Mutating a minibinder at its interface with a toxin

The surface this minibinder covers on its target, a toxin, is mostly helical, with a tryptophan and two tyrosines set among polar side chains. Neighbouring strands and loops add two histidines, a serine and some accessible backbone.

The target sequence: MNSSFRITPRAASDLRDIAGYTLMTWGRKQRDDYLRELDKRFNWLAENPTRGKPREDIREGYRSYSQGSHVIFYLVRDTCIDIIGVLHQRMDVLSYFDESDQ

The starting binder, 86 residues long: MSEKEKKREEKDEKKLKEIRALVRRIILEADRAGSIEEARKIIDEGAKEVMKLIEERFPDNPEKRQEAVNMGIAEGHGFLTMFSKR

A model of the two together, with the target as the first chain:
């Protein structure tokens, strides 16, 4: 199956931070496993875009899906989804998305 | 659902709660750190302790080990991210 998701620069930065932390603290195997599970979830969301919760409290069209203690934020496009953030569930979501104005 | 399966799930949940409690204890200790470097050191040492406990509690269940590891990864990352915003 071809990838049906794209990753925005902000989400890519989130993933790099998660990957770097996980490698340093938990080791290569755990980093690889965690990123693989995220990739599987991204593909699943692309195939099932309405399974995430609407997050119009943040912005129209935004959706989220919990992967353990991380929350995946995404937008549904015509033929794909955009992964727009991967945040810990306790982070200030509104502040995170307002950072694009800086 | 059989009674046997239900008891197994209860035991697994109890083990996961134990691991989660250890993760929370480590986070609370790191929260008292005076610097990000000290907090990071506490998290790094704590992760080794968490891995040991995960392997002890789920020696023959890689799916449950992965579930517990994923939780620990996310909690540590979330904490360090929020700590560094100061």
């Amino acid at each position: 199956m071809n990838s049906s998701f794209r990753i925005t620069p902000r989400a890519a930065s989130d993933l790099r931070d998660i990957a770097g932390y996980t490698l340093m603290t938990w080791g290569r195997k755990q980093r690889d496993d965690y990123l693989r599970e995220l990739d599987k979830r991204f593909n699943w969301l692309a195939e099932n875009p309405t399974r995430g919760k609407p997050r119009e409290d943040i912005r129209e069209g935004y959706r989220s899906y919990s992967q353990g203690s991380h929350v995946i934020f995404y937008l549904v496009r015509d033929t794909c989804i955009d992964i727009i953030g991967v945040l810990h569930q306790r982070m200030d979501v509104l502040s995170y998305f307002d950072e694009s104005d800086q | 659902m059989s009674e046997k399966e239900k008891k197994r799930e209860e035991k697994d949940e109890k083990k996961l709660k134990e691991i989660r409690a250890l993760v929370r204890r480590i986070i609370l200790e790191a929260d008292r750190a005076g610097s990000i470097e000290e907090a990071r050191k506490i998290i790094d040492e704590g992760a080794k302790e968490v891995m040991k406990l995960i392997e002890e509690r789920f020696p023959d269940n890689p799916e449950k080990r992965q579930e517990a590891v994923n939780m620990g990864i996310a909690e540590g990352h979330g904490f360090l991210t929020m700590f560094s915003k100061r």

Nothing here comes from an experiment, as the structures and all effects on binding are computed.

The binder's second helix lies against toxin Thr25 and Trp26, while its third covers a broader patch that includes toxin Tyr21, Tyr34 and His70. Every mutation is in the binder, and each design is made from and compared with the running best, initially the starting sequence.

The first design combines Arg40 to Ser with Glu75 to His, which is predicted to hinder binding. Ser40 loses the arginine's hydrogen bond to toxin Thr25, and His75 keeps the bond to toxin Ser69 but drops the one to His88. A backbone hydrogen bond between binder Ile73 and toxin Tyr21 also goes. The thinner polar network may be responsible, though neither mutation can be singled out.

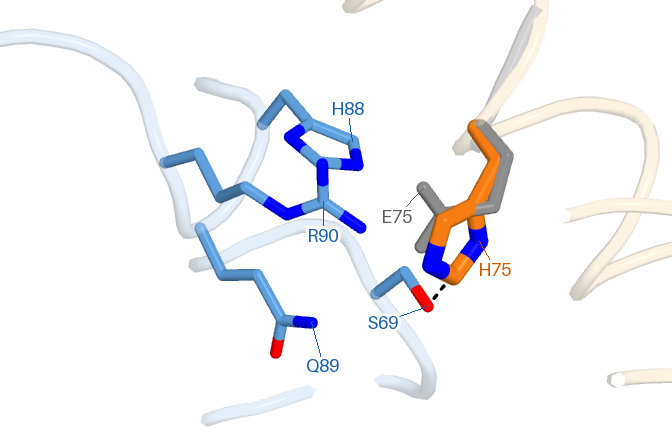
Glu75 to His, with the old side chain gray, the new one orange, and toxin Ser69, His88, Gln89 and Arg90 blue. Each close-up shows one of several predicted models, with close polar atoms joined by dashes; some don't hold up in repeat predictions, and the text doesn't count them.

With Ala74 to Lys, the modelled interaction suffers badly. Alanine rests against toxin Ser69 and His70, whereas the lysine variant has no reliable placement on the target. A long, positively charged side chain may be hard to accommodate here.

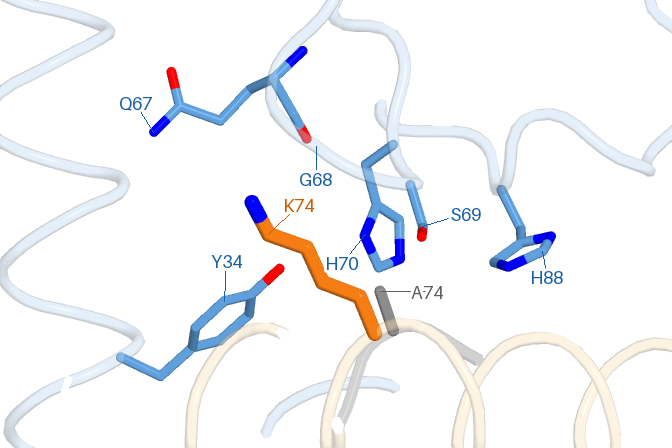
Ala74 to Lys, with toxin Tyr34, Ser69, His70 and His88.

Arg40 to Gln together with Asp44 to Lys likely favors complex formation, according to the prediction. Both original hydrogen bonds to toxin Thr25 disappear, and Lys44 lies against that threonine instead. Binder Met51 gains contact with toxin Gln30, and binder His77 a backbone hydrogen bond with toxin Tyr21, while binder Val69 and Met82 lose contacts. This mixed exchange offers no clear explanation, but the pair is carried forward as the running best.

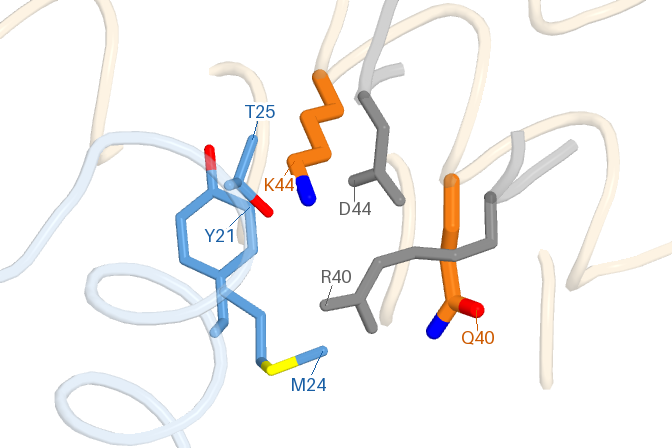
Asp44 to Lys and Arg40 to Gln, with toxin Tyr21, Met24 and Thr25.

In this binder, Ala74 to Gln greatly boosts predicted binding. Where alanine simply touches toxin Ser69 and His70, glutamine fits against toxin Tyr34, Gly68 and His70, and hydrogen bonds to Tyr34 and the backbone of Gln67 and Ser69. Its neutral amide can both donate and accept hydrogen bonds, which probably suits this site better than lysine's charged, donor-only tip. Gln74 joins Gln40 and Lys44 in the running best.

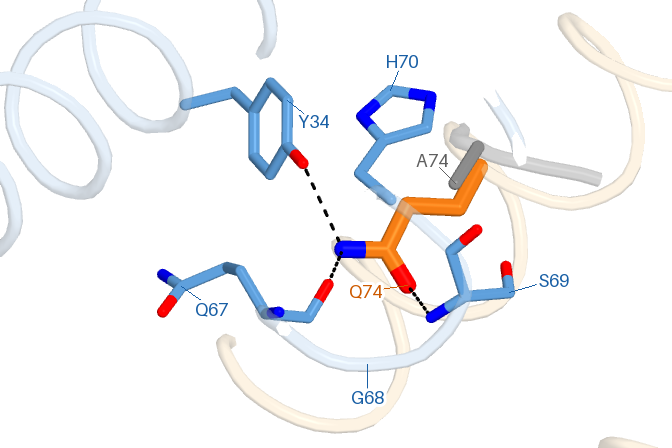
Ala74 to Gln, with toxin Tyr34 and Gln67 through His70.

The thing to know about Gln74 to Ser plus His77 to Tyr is that it sharply weakens the computed interaction. Serine reaches only toxin Ser69, giving up the glutamine's wider network. Tyr77 stays against toxin Ile18 and Tyr21 and adds Asp17, but loses the histidine's hydrogen bond to toxin His70. Either loss could matter.

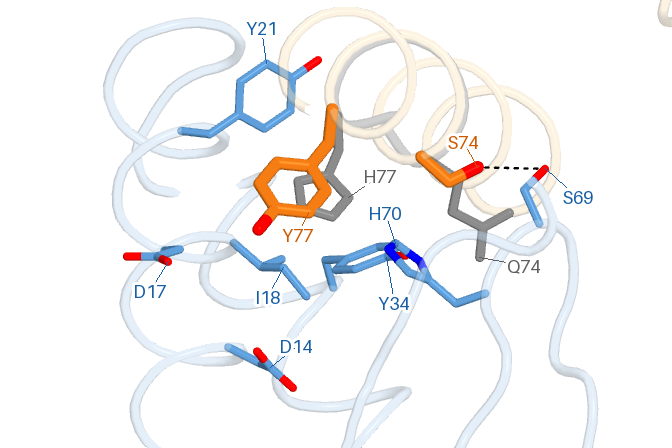
His77 to Tyr and Gln74 to Ser, with toxin Asp17, Ile18, Tyr21, Tyr34, Ser69 and His70.

For Gly72 to Met, the computed result is much weaker binding. Glycine only grazes toxin Tyr21 and Trp26, while methionine leans on Trp26 and makes a backbone hydrogen bond with Tyr21. However, binder Ile73 and His77 lose their own backbone bonds with that tyrosine, suggesting that the added bulk disturbs how the helix sits.

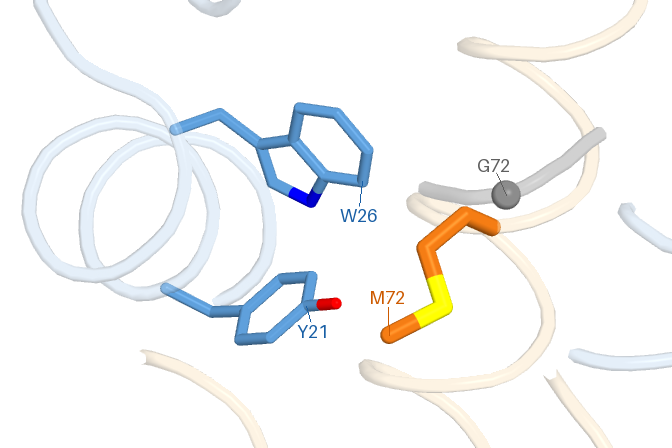
Gly72 to Met, with toxin Tyr21 and Trp26.

Lys44 to Arg is predicted to be binding-neutral. Both long, positive side chains lie against toxin Thr25, so they appear to do the same job. The running best keeps lysine.

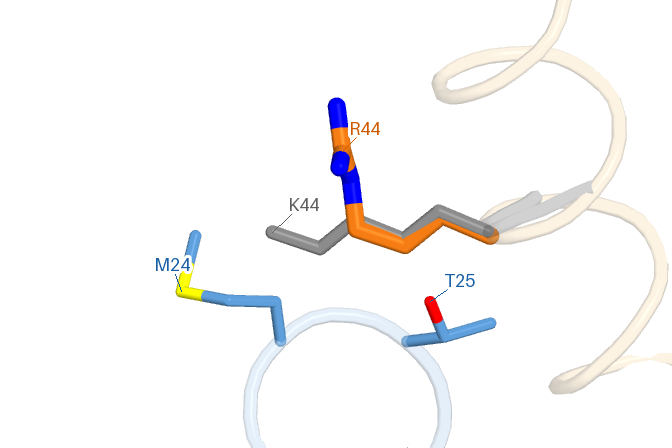
Lys44 to Arg, with toxin Met24 and Thr25.

When Ala47 to Lys is paired with Gly76 to Trp, the predicted interaction suffers heavily. Position 47 still touches toxin Trp26, and position 76 goes from brushing toxin Tyr21 to contacting Tyr21, Thr25 and Trp26. Binder Val50 meanwhile loses its hold on toxin Trp26, so the larger residues may be crowding an already close fit.

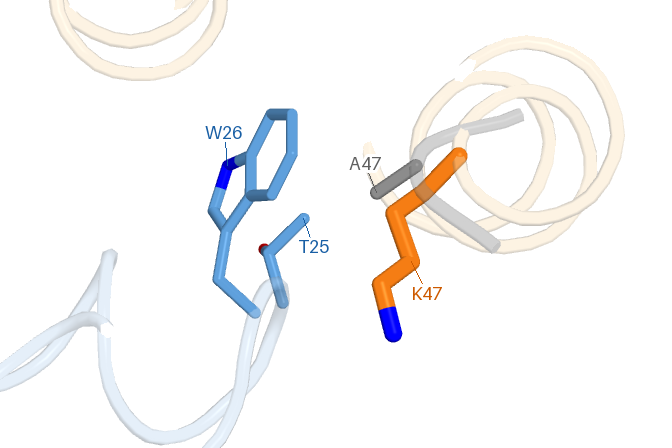
Ala47 to Lys, with toxin Thr25 and Trp26.

Ala47 to Ile with Val50 to Met is expected to strongly disfavor complex formation. Both original residues sit against toxin Trp26, and the variant yields no dependable bound structure. Since the replacements are still hydrophobic, size or shape is the likelier problem.

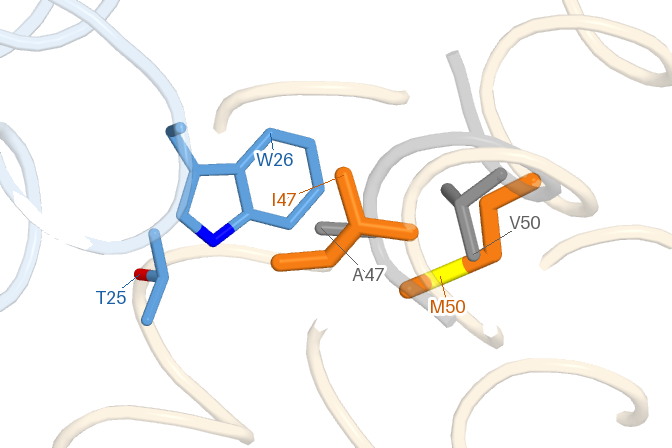
Ala47 to Ile and Val50 to Met, with toxin Thr25 and Trp26.

Combining Met51 to Tyr with Ile73 to Glu greatly reduces modelled binding. Met51 normally touches toxin Trp26, and Ile73 nestles among toxin Thr22, Trp26 and Tyr34. The new contacts are uncertain because the variant cannot be placed reliably. Burying a carboxylate among those rings is plausibly costly, although the tyrosine may contribute too.

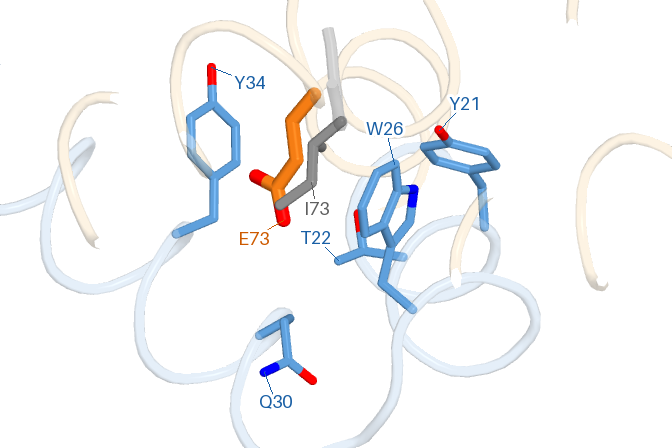
Ile73 to Glu, laid onto the earlier design's pose, with toxin Tyr21, Thr22, Trp26 and Tyr34.

Gly72 to Phe markedly weakens the predicted interaction. Like methionine, it turns glycine's glancing contacts into packing against toxin Trp26 and a backbone bond with Tyr21. In exchange, binder Lys44, Val50 and Ile73 each lose an interaction. Both results suggest that there is little room for a side chain here.

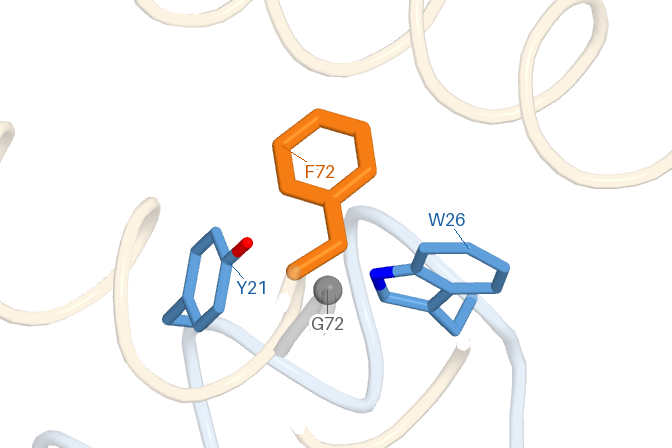
Gly72 to Phe, with toxin Tyr21 and Trp26.

For Lys44 to Asn with Met51 to Leu, computed binding is essentially unaltered. Asn44 replaces packing against toxin Thr25 with a hydrogen bond, Leu51 keeps the methionine's contact with toxin Trp26 and also touches Gln30, and binder Gln40 picks up toxin Met24 and Thr25. The added contacts bring no clear benefit, and neither mutation is kept.

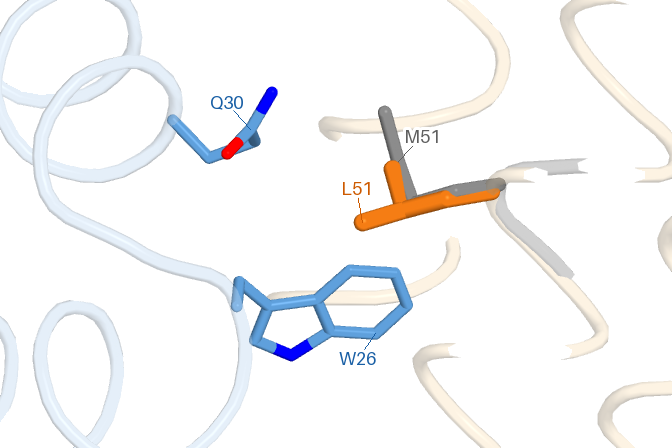
Met51 to Leu, with toxin Trp26 and Gln30.

Lys44 to Tyr plus Ile73 to Pro is predicted to hinder binding severely. The original residues contact toxin Thr25 and the aromatic patch respectively, and no trustworthy arrangement emerges for the variant. Proline lacks the backbone NH that a helix uses, making it the natural suspect, but this design does not isolate it.

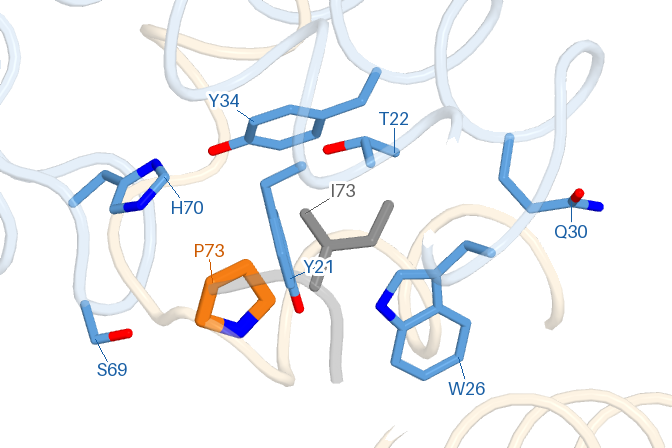
Ile73 to Pro, laid onto the earlier design's pose, with toxin Tyr21, Thr22, Trp26 and Tyr34.

With Ala47 to Tyr and Asn70 to Tyr, the modelled interaction suffers greatly. Ala47 sits against toxin Trp26 and Asn70 against toxin Tyr34, and the variant's position on the target is unresolved. One or both new rings may simply not fit.

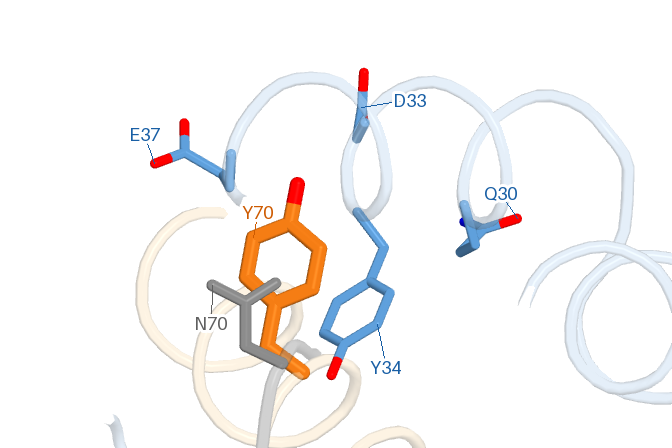
Asn70 to Tyr, with toxin Gln30, Asp33, Tyr34 and Glu37.

Pro62 to Ala is expected to leave complex formation about the same. Neither residue makes lasting contact with the target, and the loss of contact between binder Met82 and toxin Arg90 seems to matter little. Proline stays.

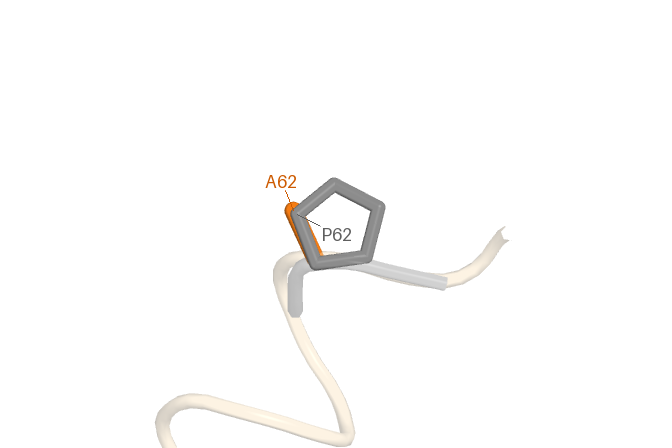
Pro62 to Ala, with no toxin residue close enough to be drawn.

Met51 to Val together with Gly78 to Asn steeply reduces predicted binding. Met51 lies on toxin Trp26 and Gly78 just skims toxin His88, but the variant gives no credible complex to compare. Valine might fall short of the tryptophan, or asparagine might crowd the histidine.

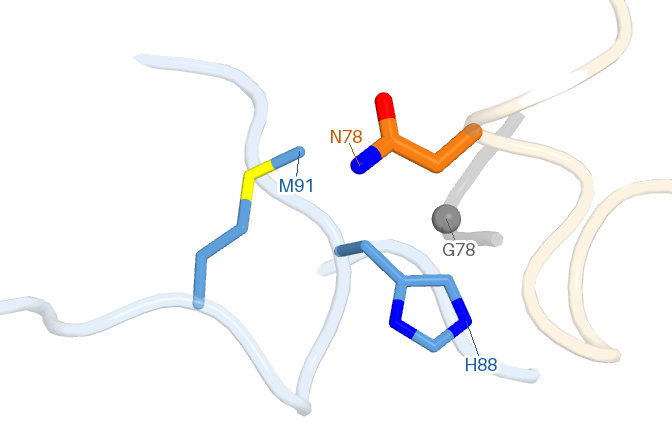
Gly78 to Asn, laid onto the earlier design's pose, with toxin His88 and Met91.

Asn70 to Leu weakens the computed interaction a great deal. Leucine preserves the contact with toxin Tyr34 and adds one with Glu37, while binder Gln66 gains a hydrogen bond to that glutamate and binder Met82 loses toxin Arg90. These contacts do not explain so large a drop, though a nonpolar group beside a carboxylate may be unfavorable.

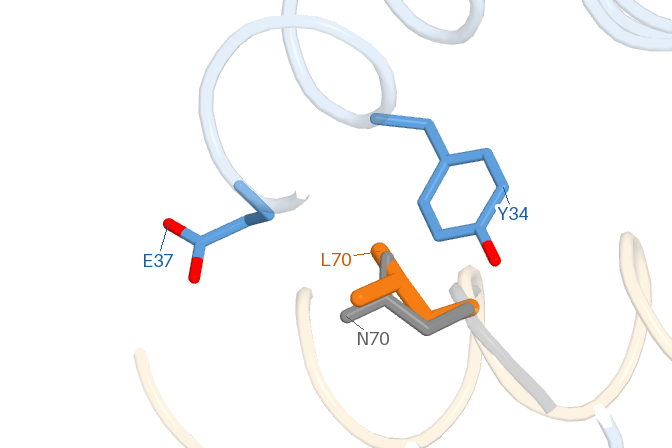
Asn70 to Leu, with toxin Tyr34 and Glu37.

For Leu80 to Lys, the calculation gives weaker binding. Both residues rest on toxin Tyr21. Elsewhere, binder Gln74 gains a backbone bond with toxin His88 and binder Lys44 loses toxin Thr25. Leucine's branched hydrocarbon probably covers the tyrosine ring better than a flexible, charged chain does.

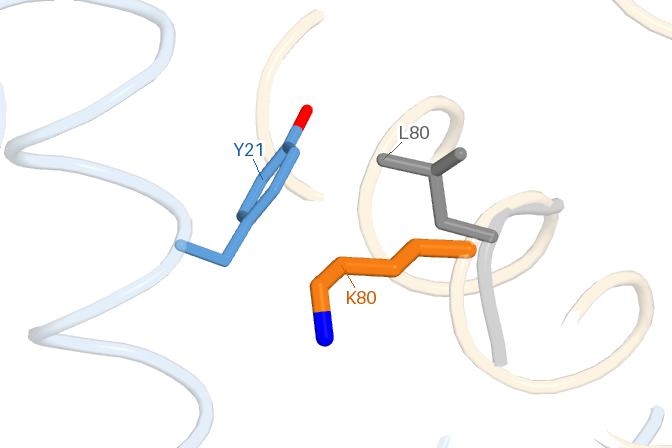
Leu80 to Lys, with toxin Tyr21.

The best design overall carries Arg40 to Gln, Asp44 to Lys and Ala74 to Gln. It is predicted to bind far better than the start, and its interface is modelled with confidence.

Its sequence: MSEKEKKREEKDEKKLKEIRALVRRIILEADRAGSIEEAQKIIKEGAKEVMKLIEERFPDNPEKRQEAVNMGIQEGHGFLTMFSKR

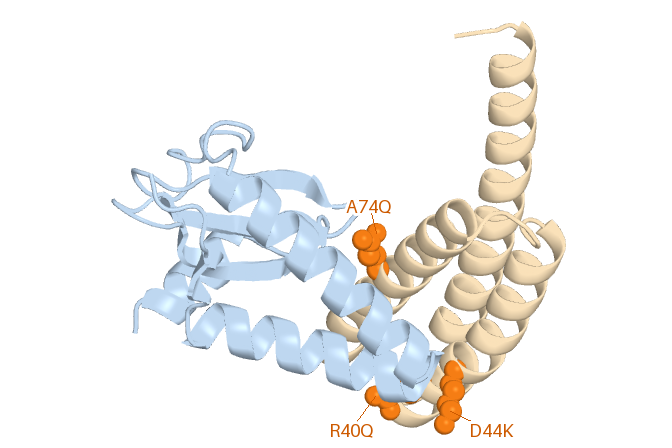
The whole final complex, with the toxin pale blue, the binder pale orange and the side chains that differ from the start as orange spheres.

For this target, the predictions most clearly favor glutamine at binder position 74, where a neutral amide reaches toxin Tyr34 and the nearby backbone. They also favor modest hydrophobic residues around toxin Trp26, supplied by binder Ala47, Val50, Met51 and Ile73, and a histidine at binder position 77 to bond with toxin His70, although the evidence for these comes from paired mutations. Binder Leu80 suits toxin Tyr21, and the small, polar binder Asn70 suits toxin Tyr34. There is more freedom at binder position 44, which accepts lysine or arginine, or asparagine alongside Leu51.

The predictions argue against bulk at binder Gly72, and less directly at Ala47, Gly76 and Gly78. They also disfavor lysine at binder positions 74 and 80, leucine at 70, and probably glutamate or proline at 73. On this surface, a larger side chain that adds a contact can still lower predicted binding, so check what its neighbours lose.